# Substitutions in a minibinder directed at a DUF985 domain-containing protein

The target was a DUF985 domain-containing protein.

Target sequence: MNTKAKHYIEKLQLKLHPEGGWFREVYRADETISSDHLPKRYGSARCFSTSIYFLLEGVQFSSFHKLKSDEQWHFYDGSPVIIYSINETGILETIKLGNNLADGEMFQTVIKRNTWFAAEIADKNSFALIGCTVAPGFEFDDFELAKRNELLKLYPKFKHIISKLTKT

Starting binder sequence: DDDDDDSGLSDAAWMRLFVKLVDELERAGLAKALEDAIRANPDGHDQFTRRLKAHVRELRRAGEPDAFPIFEAFVRAFIADLNAQ

Predicted starting complex, target first:
């Protein structure tokens, strides 16, 4: 266990995430938008925004999933994070989130709604601490976890990365 | 086939249940012991996730409030096993 990762988990009171890694919601807006004033894909009210800390260590990864909302990722510390997304035209894209701009790493990025994406850390001997913000605010009803076999049927040419970053 | 209905909870409902189960561990005083056991082992989080997977179907079927005793027993056994390593 990386000592700095242990420090962050303890001091930020991070909890086990159901799909891997550690997280804690640190902000949830107290005002809501009723479903009548949201896009129809939302079945109920949503708050304005939510934010979490998210931490991955070693071989932990964020499995392929998609959200009904855009999600902003912000790099805070550690290894670069590699985000893999499959866009609406079926093209695999990658983004490196990190602080080494000379290597093409970005401090922050936005993952557009309805995009299959996954993430892992570049250095498996390290960790990454990131912030994730969702607007409209996150509800688990907005989250769809990829099923490996179904995603493979849709995108067989990405078999390697889908097999690597899904859970059975 | 029909008695194997693990669709008692949707994936969203399962994730909401898991968050509540972790909150109940805090109230039961087990959250720190679990955290310490996971941190003491290089692959502790992966071990937790992998072994929990064997219980997910049972926990999803049980739902609230019956899922917590099952989860607590799993967590206590997991802590004991890791601390013995």
């Amino acid at each position: 266990m990386n000592t700095k990762a242990k420090h962050y988990i303890e001091k930020l009171q991070l909890k086990l995430h159901p799909e891997g890694g550690w997280f804690r919601e640190v902000y949830r807006a107290d005002e809501t938008i009723s479903s009548d004033h949201l896009p129809k894909r939302y079945g109920s009210a949503r708050c304005f925004s939510t934010s979490i800390y998210f931490l991955l260590e070693g071989v932990q990864f964020s499995s392929f999933h998609k959200l009904k909302s855009d999600e902003q990722w912000h790099f805070y510390d550690g290894s670069p994070v590699i985000i893999y997304s499959i866009n609406e035209t079926g093209i695999l894209e990658t983004i490196k989130l990190g602080n080494n701009l000379a290597d093409g790493e970005m401090f922050q990025t936005v993952i557009k709604r309805n995009t299959w994406f996954a993430a892992e850390i570049a250095d498996k001997n390290s960790f990454a601490l990131i912030g994730c913000t969702v607007a409209p605010g996150f509800e688990f009803d907005d989250f769809e976890l990829a099923k490996r076999n179904e995603l493979l049927k849709l995108y067989p040419k990405f078999k390697h990365i889908i097999s690597k970053l899904t859970k059975t | 086939d029909d008695d194997d209905d693990d669709s008692g909870l949707s994936d969203a409902a399962w994730m909401r249940l898991f968050v509540k189960l972790v909150d109940e561990l805090e109230r039961a005083g087990l959250a720190k012991a679990l955290e310490d056991a996971i941190r003491a082992n290089p692959d502790g989080h992966d071990q937790f996730t992998r072994r929990l997977k064997a219980h997910v179907r049972e926990l999803r079927r049980a739902g609230e409030p019956d899922a917590f005793p099952i989860f607590e027993a799993f967590v206590r056994a997991f802590i004991a096993d890791l601390n013995a390593q």

All structures and binding outcomes described here were computed rather than measured.

## M15A

M15, in the binder's first helix, lay against target residues P18, E19, F140 and F143. Changing it to alanine decreased the predicted affinity, and the starting design remained the baseline. The mutant could not be placed on the target with confidence. A methyl group was probably too short to fill this largely hydrophobic patch.

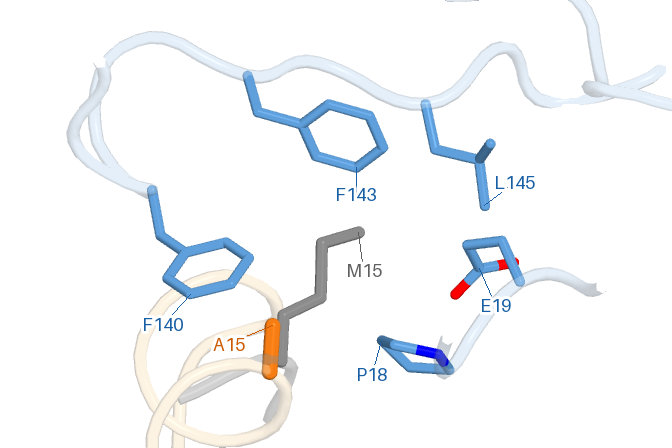
M15A beside target P18, E19, F140, F143 and L145, with the old side chain gray, the new one orange and the target's residues blue. Throughout, dashed lines are the polar contacts of just the one model drawn; some don't hold up in repeat predictions, and the text doesn't count them.

## A12M

Binder A12, a turn earlier in that helix, rested on target F140. Set against the baseline, the A12M mutant was inferior in predicted binding and was dropped. Methionine reached target F143 as well as F140, so the contacts did not explain the decline, although the site may have little room for a long side chain.

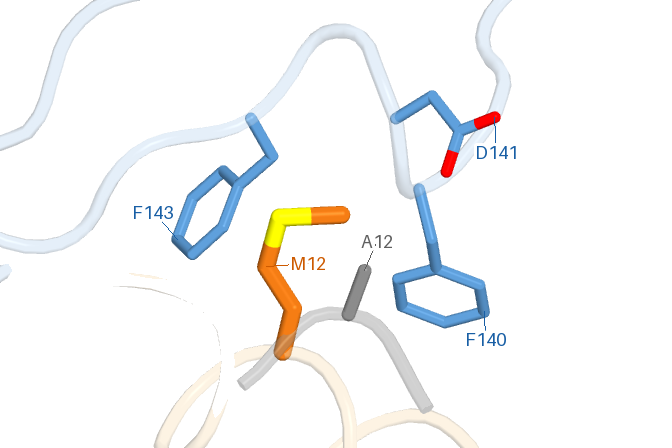
A12M with target F140, D141 and F143.

## D5A/E35A/T49R

In the binder, loop residue D5 had no stable contact, E35 in the second helix lay on target W22, and T49 in the third grazed target K167. With all three substitutions, affinity was expected to rise sharply, and this mutant became the baseline.

Binder A5 remained free, A35 still met target W22, and S10 gained contact with target L145. Binder R49 lay along target K167 and hydrogen-bonded to the backbone of T168. Arginine's reach and the removal of a charge beside the tryptophan were both plausible benefits, but no single substitution could be credited.

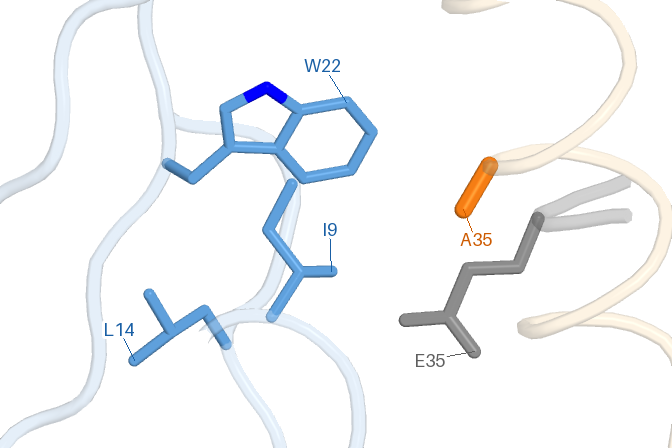
E35A with target I9, L14 and W22.

## R49A

The newly introduced binder R49 contacted K167 and T168 at the target's C terminus. Replacing it with alanine lowered the modelled affinity, so arginine was retained. Alanine made no lasting contact, and a new hydrogen bond from binder H45 to target Q60 evidently did not compensate. This suggested that arginine contributed by reaching the target's terminal backbone.

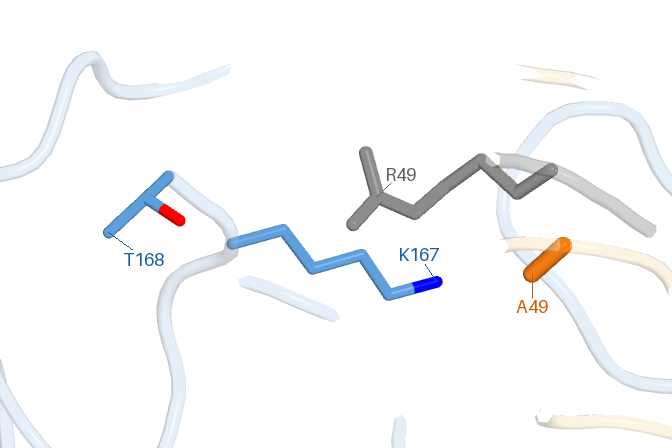
R49A with target K167 and T168.

## A12D

Binder A12, which sat against target F140, was changed to aspartate. Predicted binding proved inferior to that of the baseline, which was kept. Aspartate still touched F140 but brought a negative charge close to target D141. Repulsion probably added to the cost of enlarging a side chain at this position.

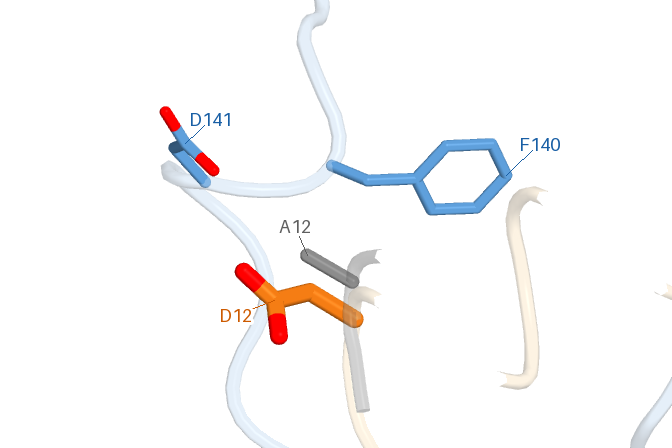
A12D with target F140 and D141.

## L34K

L34, in the binder's second helix, made a hydrophobic contact with target L16. With lysine in its place, affinity was expected to fall steeply, and the baseline stood. No reliable bound arrangement emerged. Burying a charge against leucine is costly and may have disrupted the interface or the binder's own packing.

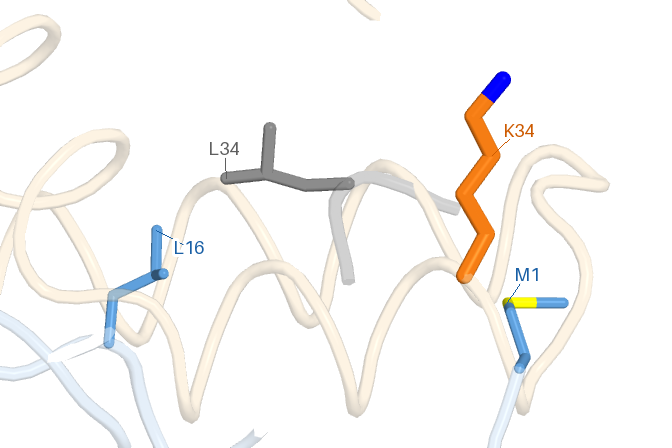
L34K, laid onto the earlier design's pose, with target M1 and L16.

## M15F/V19L/F48V

Binder M15 touched target P18, F140 and F143, while V19 in the same helix met target F140, and F48 in the third helix met target L16. The three substitutions together greatly decreased the computed affinity and were not adopted.

Binder F15 kept methionine's partners and L19 extended to target P18 and F23, but V48 lost hold of target L16. Crowding along the first helix or a cavity at position 48 could have been responsible; the effects were not separable.

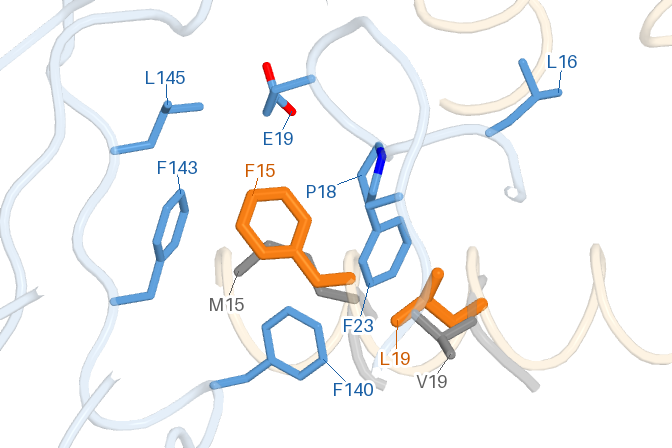
M15F and V19L with target L16, P18, E19, F23, F140, F143 and L145.

## D1Q/A12N/F18N

The binder's N-terminal D1 had no persistent partner, A12 adjoined target F140, and F18 in the first helix covered target L16 and P18. Compared with the baseline, the mutant was far inferior in predicted binding and was discarded.

Binder Q1 stayed free, N12 exchanged target F140 for a hydrogen bond to the F143 backbone, and N18 retained only target P18. Binder W14 gained contacts with target P18 and E19. Lost hydrophobic packing may have outweighed these gains, though no substitution was isolated.

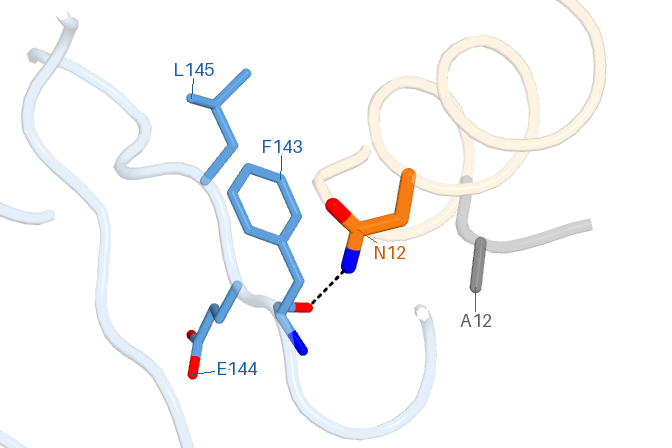
A12N, with the old binder laid onto the new pose, beside target F143, E144 and L145.

## F18R

Binder F18, whose ring spanned target L16 and P18, was replaced by arginine. Affinity was predicted to drop markedly, leaving the baseline unchanged. The model gave no trustworthy pose for the complex. A flexible, charged side chain was presumably a poor replacement for a phenyl ring on this nonpolar surface.

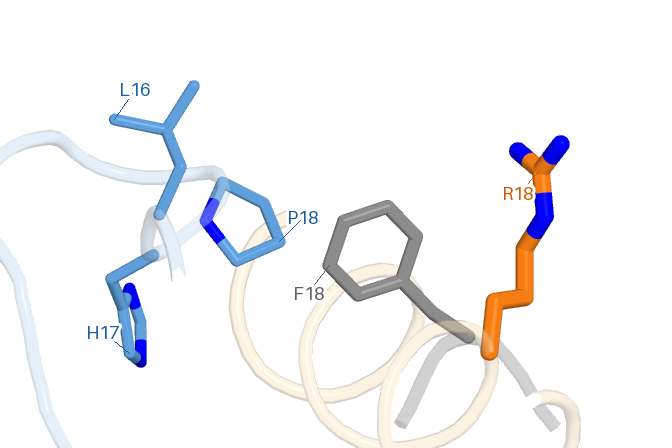
F18R with target L16, H17 and P18.

## R39V

R39, in the binder's second helix, lay against target M1, K6, I9 and W22, hydrogen-bonded to the N2 backbone and formed a salt bridge with E57. The R39V substitution reduced the predicted affinity and was not kept. Valine preserved contact with target M1, K6 and W22 but lost I9 and both polar interactions. The site appeared to use arginine's charged tip as well as its aliphatic stem.

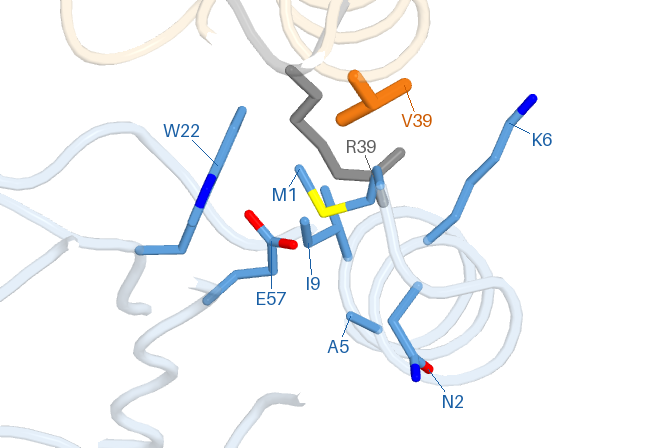
R39V with target M1, N2, A5, K6, I9, W22 and E57.

## D66L

D66 lay in a binder loop with no regular target contact. The D66L mutant was superior to the baseline in computed binding and replaced it. Leucine did not engage the target either, although binder F18 gained target H17 and binder S10 lost target L145. The contacts offered no clear explanation, and any effect was presumably indirect.

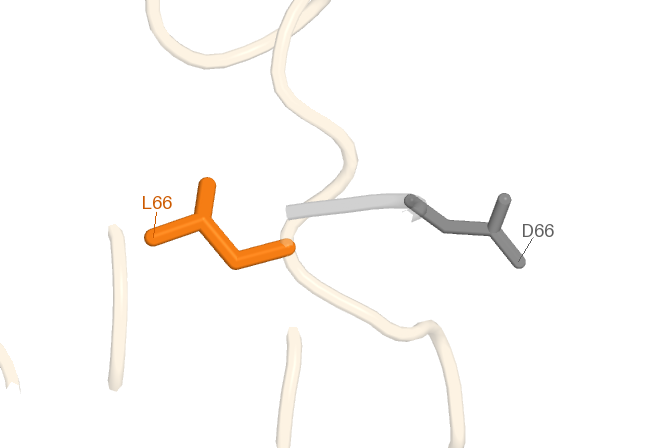
D66L, with the old binder laid onto the new pose and no target residue close enough to be drawn.

## A12V/F18Y/R39Q

Binder A12 now touched target F140 and D141, and binder F18 covered target L16, H17 and P18. Binder R39 held the target's N-terminal region, W22 and E57. With these three substitutions, affinity was expected to decrease greatly, so the baseline was retained.

Binder V12 kept only target F140, Y18 kept all of phenylalanine's partners, and Q39 kept just target M1 and W22. Losing arginine's polar bonds was a plausible cause, but the added bulk of valine or the tyrosine hydroxyl could also have mattered.

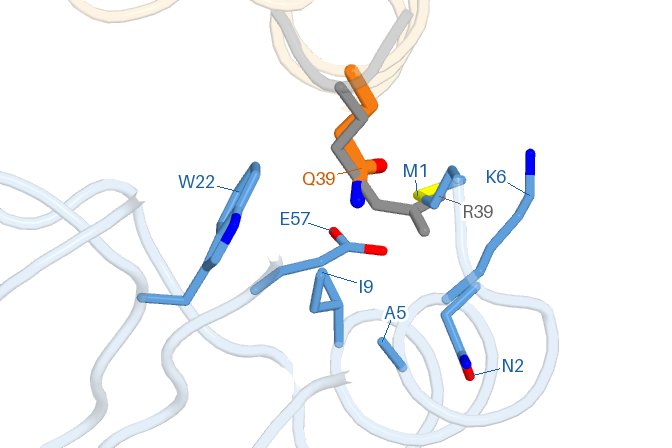
R39Q with target M1, N2, A5, K6, I9, W22 and E57.

## D43H

Binder D43, in the loop between the second and third helices, had no consistent target partner. Its replacement by histidine increased the predicted affinity, and the mutant was carried forward as the baseline. Histidine only brushed target V59, and the salt bridge from binder K32 to target E10 disappeared. These contacts hardly accounted for the gain, although removing a charge from the strongly acidic binder may have helped.

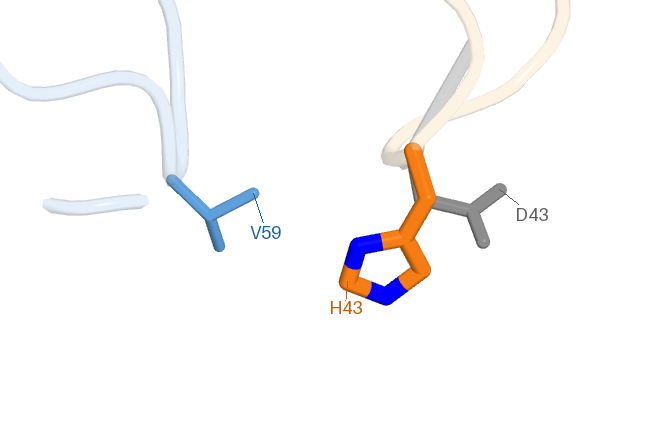
D43H with target V59.

## F18L

Binder F18, lying across target L16, H17 and P18, was changed to leucine. Modelled binding was far inferior to that of the baseline, and phenylalanine stayed. Leucine reached only target P18, although binder H45 and F48 picked up contact with target L16. Hydrophobicity alone therefore seemed insufficient, and the breadth of the ring probably mattered.

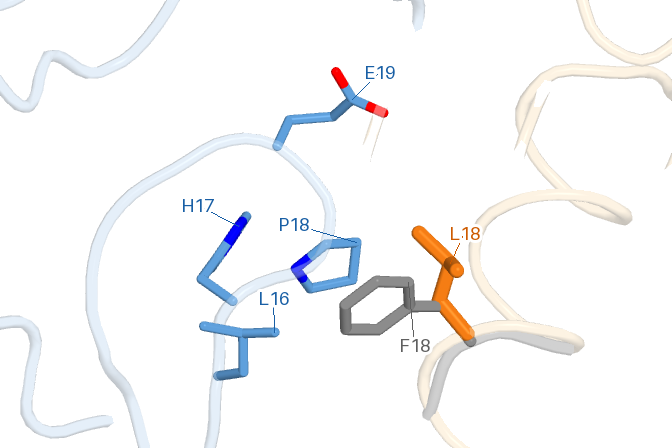
F18L with target L16, H17, P18 and E19.

## M15S

Binder M15 filled the space beside target P18, F140 and F143. With serine there, affinity was expected to decline, and the substitution was left behind. Serine touched target P18 and F140 but fell short of F143. As with alanine, a short side chain apparently left the patch underfilled.

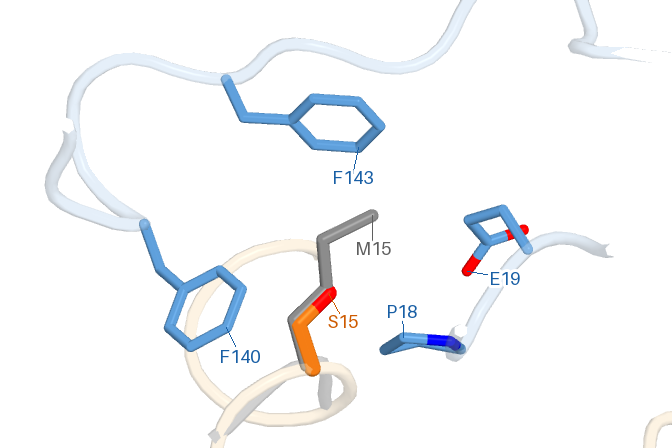
M15S with target P18, E19, F140 and F143.

## D4G

D4, in the binder's N-terminal loop, rested against target T168. The D4G substitution left the predicted affinity essentially unaltered, and the baseline was kept. Glycine scarcely touched T168, and binder D1 lost its hydrogen bond to target N149. These peripheral contacts seemed to contribute little.

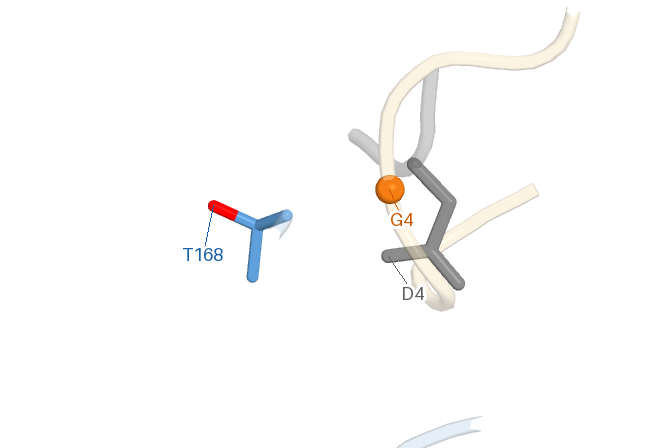
D4G with target T168.

## R49K

Binder R49, hydrogen-bonded to the backbone of target T168, was exchanged for lysine. Relative to the baseline, predicted binding was inferior, and arginine was retained. Lysine formed a salt bridge with target E19 but lost the backbone bond and sat near the like charge of target K167. Together with R49A, this suggested that the reach and hydrogen-bonding geometry of the guanidinium group mattered more than positive charge alone.

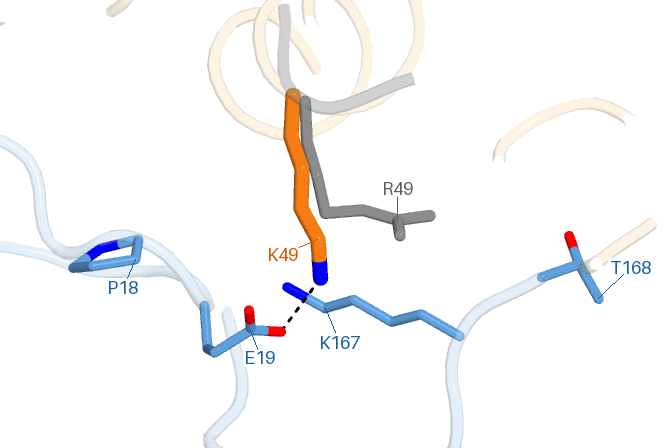
R49K with target P18, E19, K167 and T168.

## The resulting design and the target's preferences

The best design overall carried D5A/E35A/D43H/T49R/D66L. It was predicted to bind far better than the starting design, with a confidently modelled interface.

Final binder sequence: DDDDADSGLSDAAWMRLFVKLVDELERAGLAKALADAIRANPHGHDQFRRRLKAHVRELRRAGEPLAFPIFEAFVRAFIADLNAQ

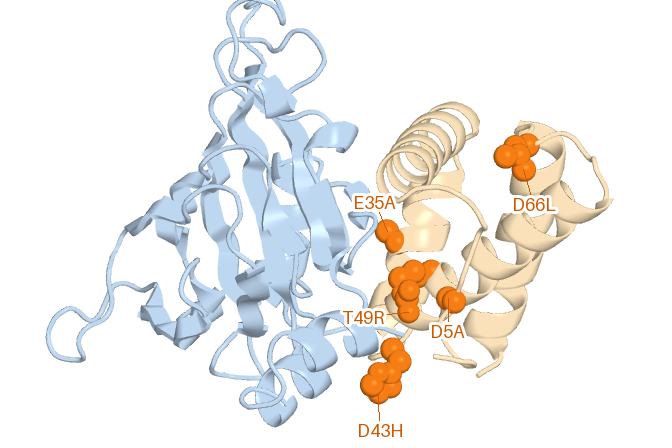
The whole final complex, with the target pale blue, the binder pale orange and side chains that differ from the start as orange spheres.

The predictions favored a hydrophobic center over target L16, P18, F140 and F143. On the binder, this meant phenylalanine at position 18, a long nonpolar methionine at 15, leucine at 34 and a small alanine at 12. Around it they favored arginine at binder position 39, reaching target E57 and the N2 backbone, and at 49, reaching the T168 backbone. Salt bridges from binder R16 to target D141 and from binder D23 and E26 to target K15 were also modelled, though never tested by substitution.

Histidine at binder position 43 and leucine at 66 were preferred to aspartate for unclear reasons, while the alanines at 5 and 35 were supported only in combination. The predictions argued against charge at binder positions 18 and 34, shorter side chains at 15, 18, 39 and 49, and larger ones at 12, including an acidic residue beside target D141.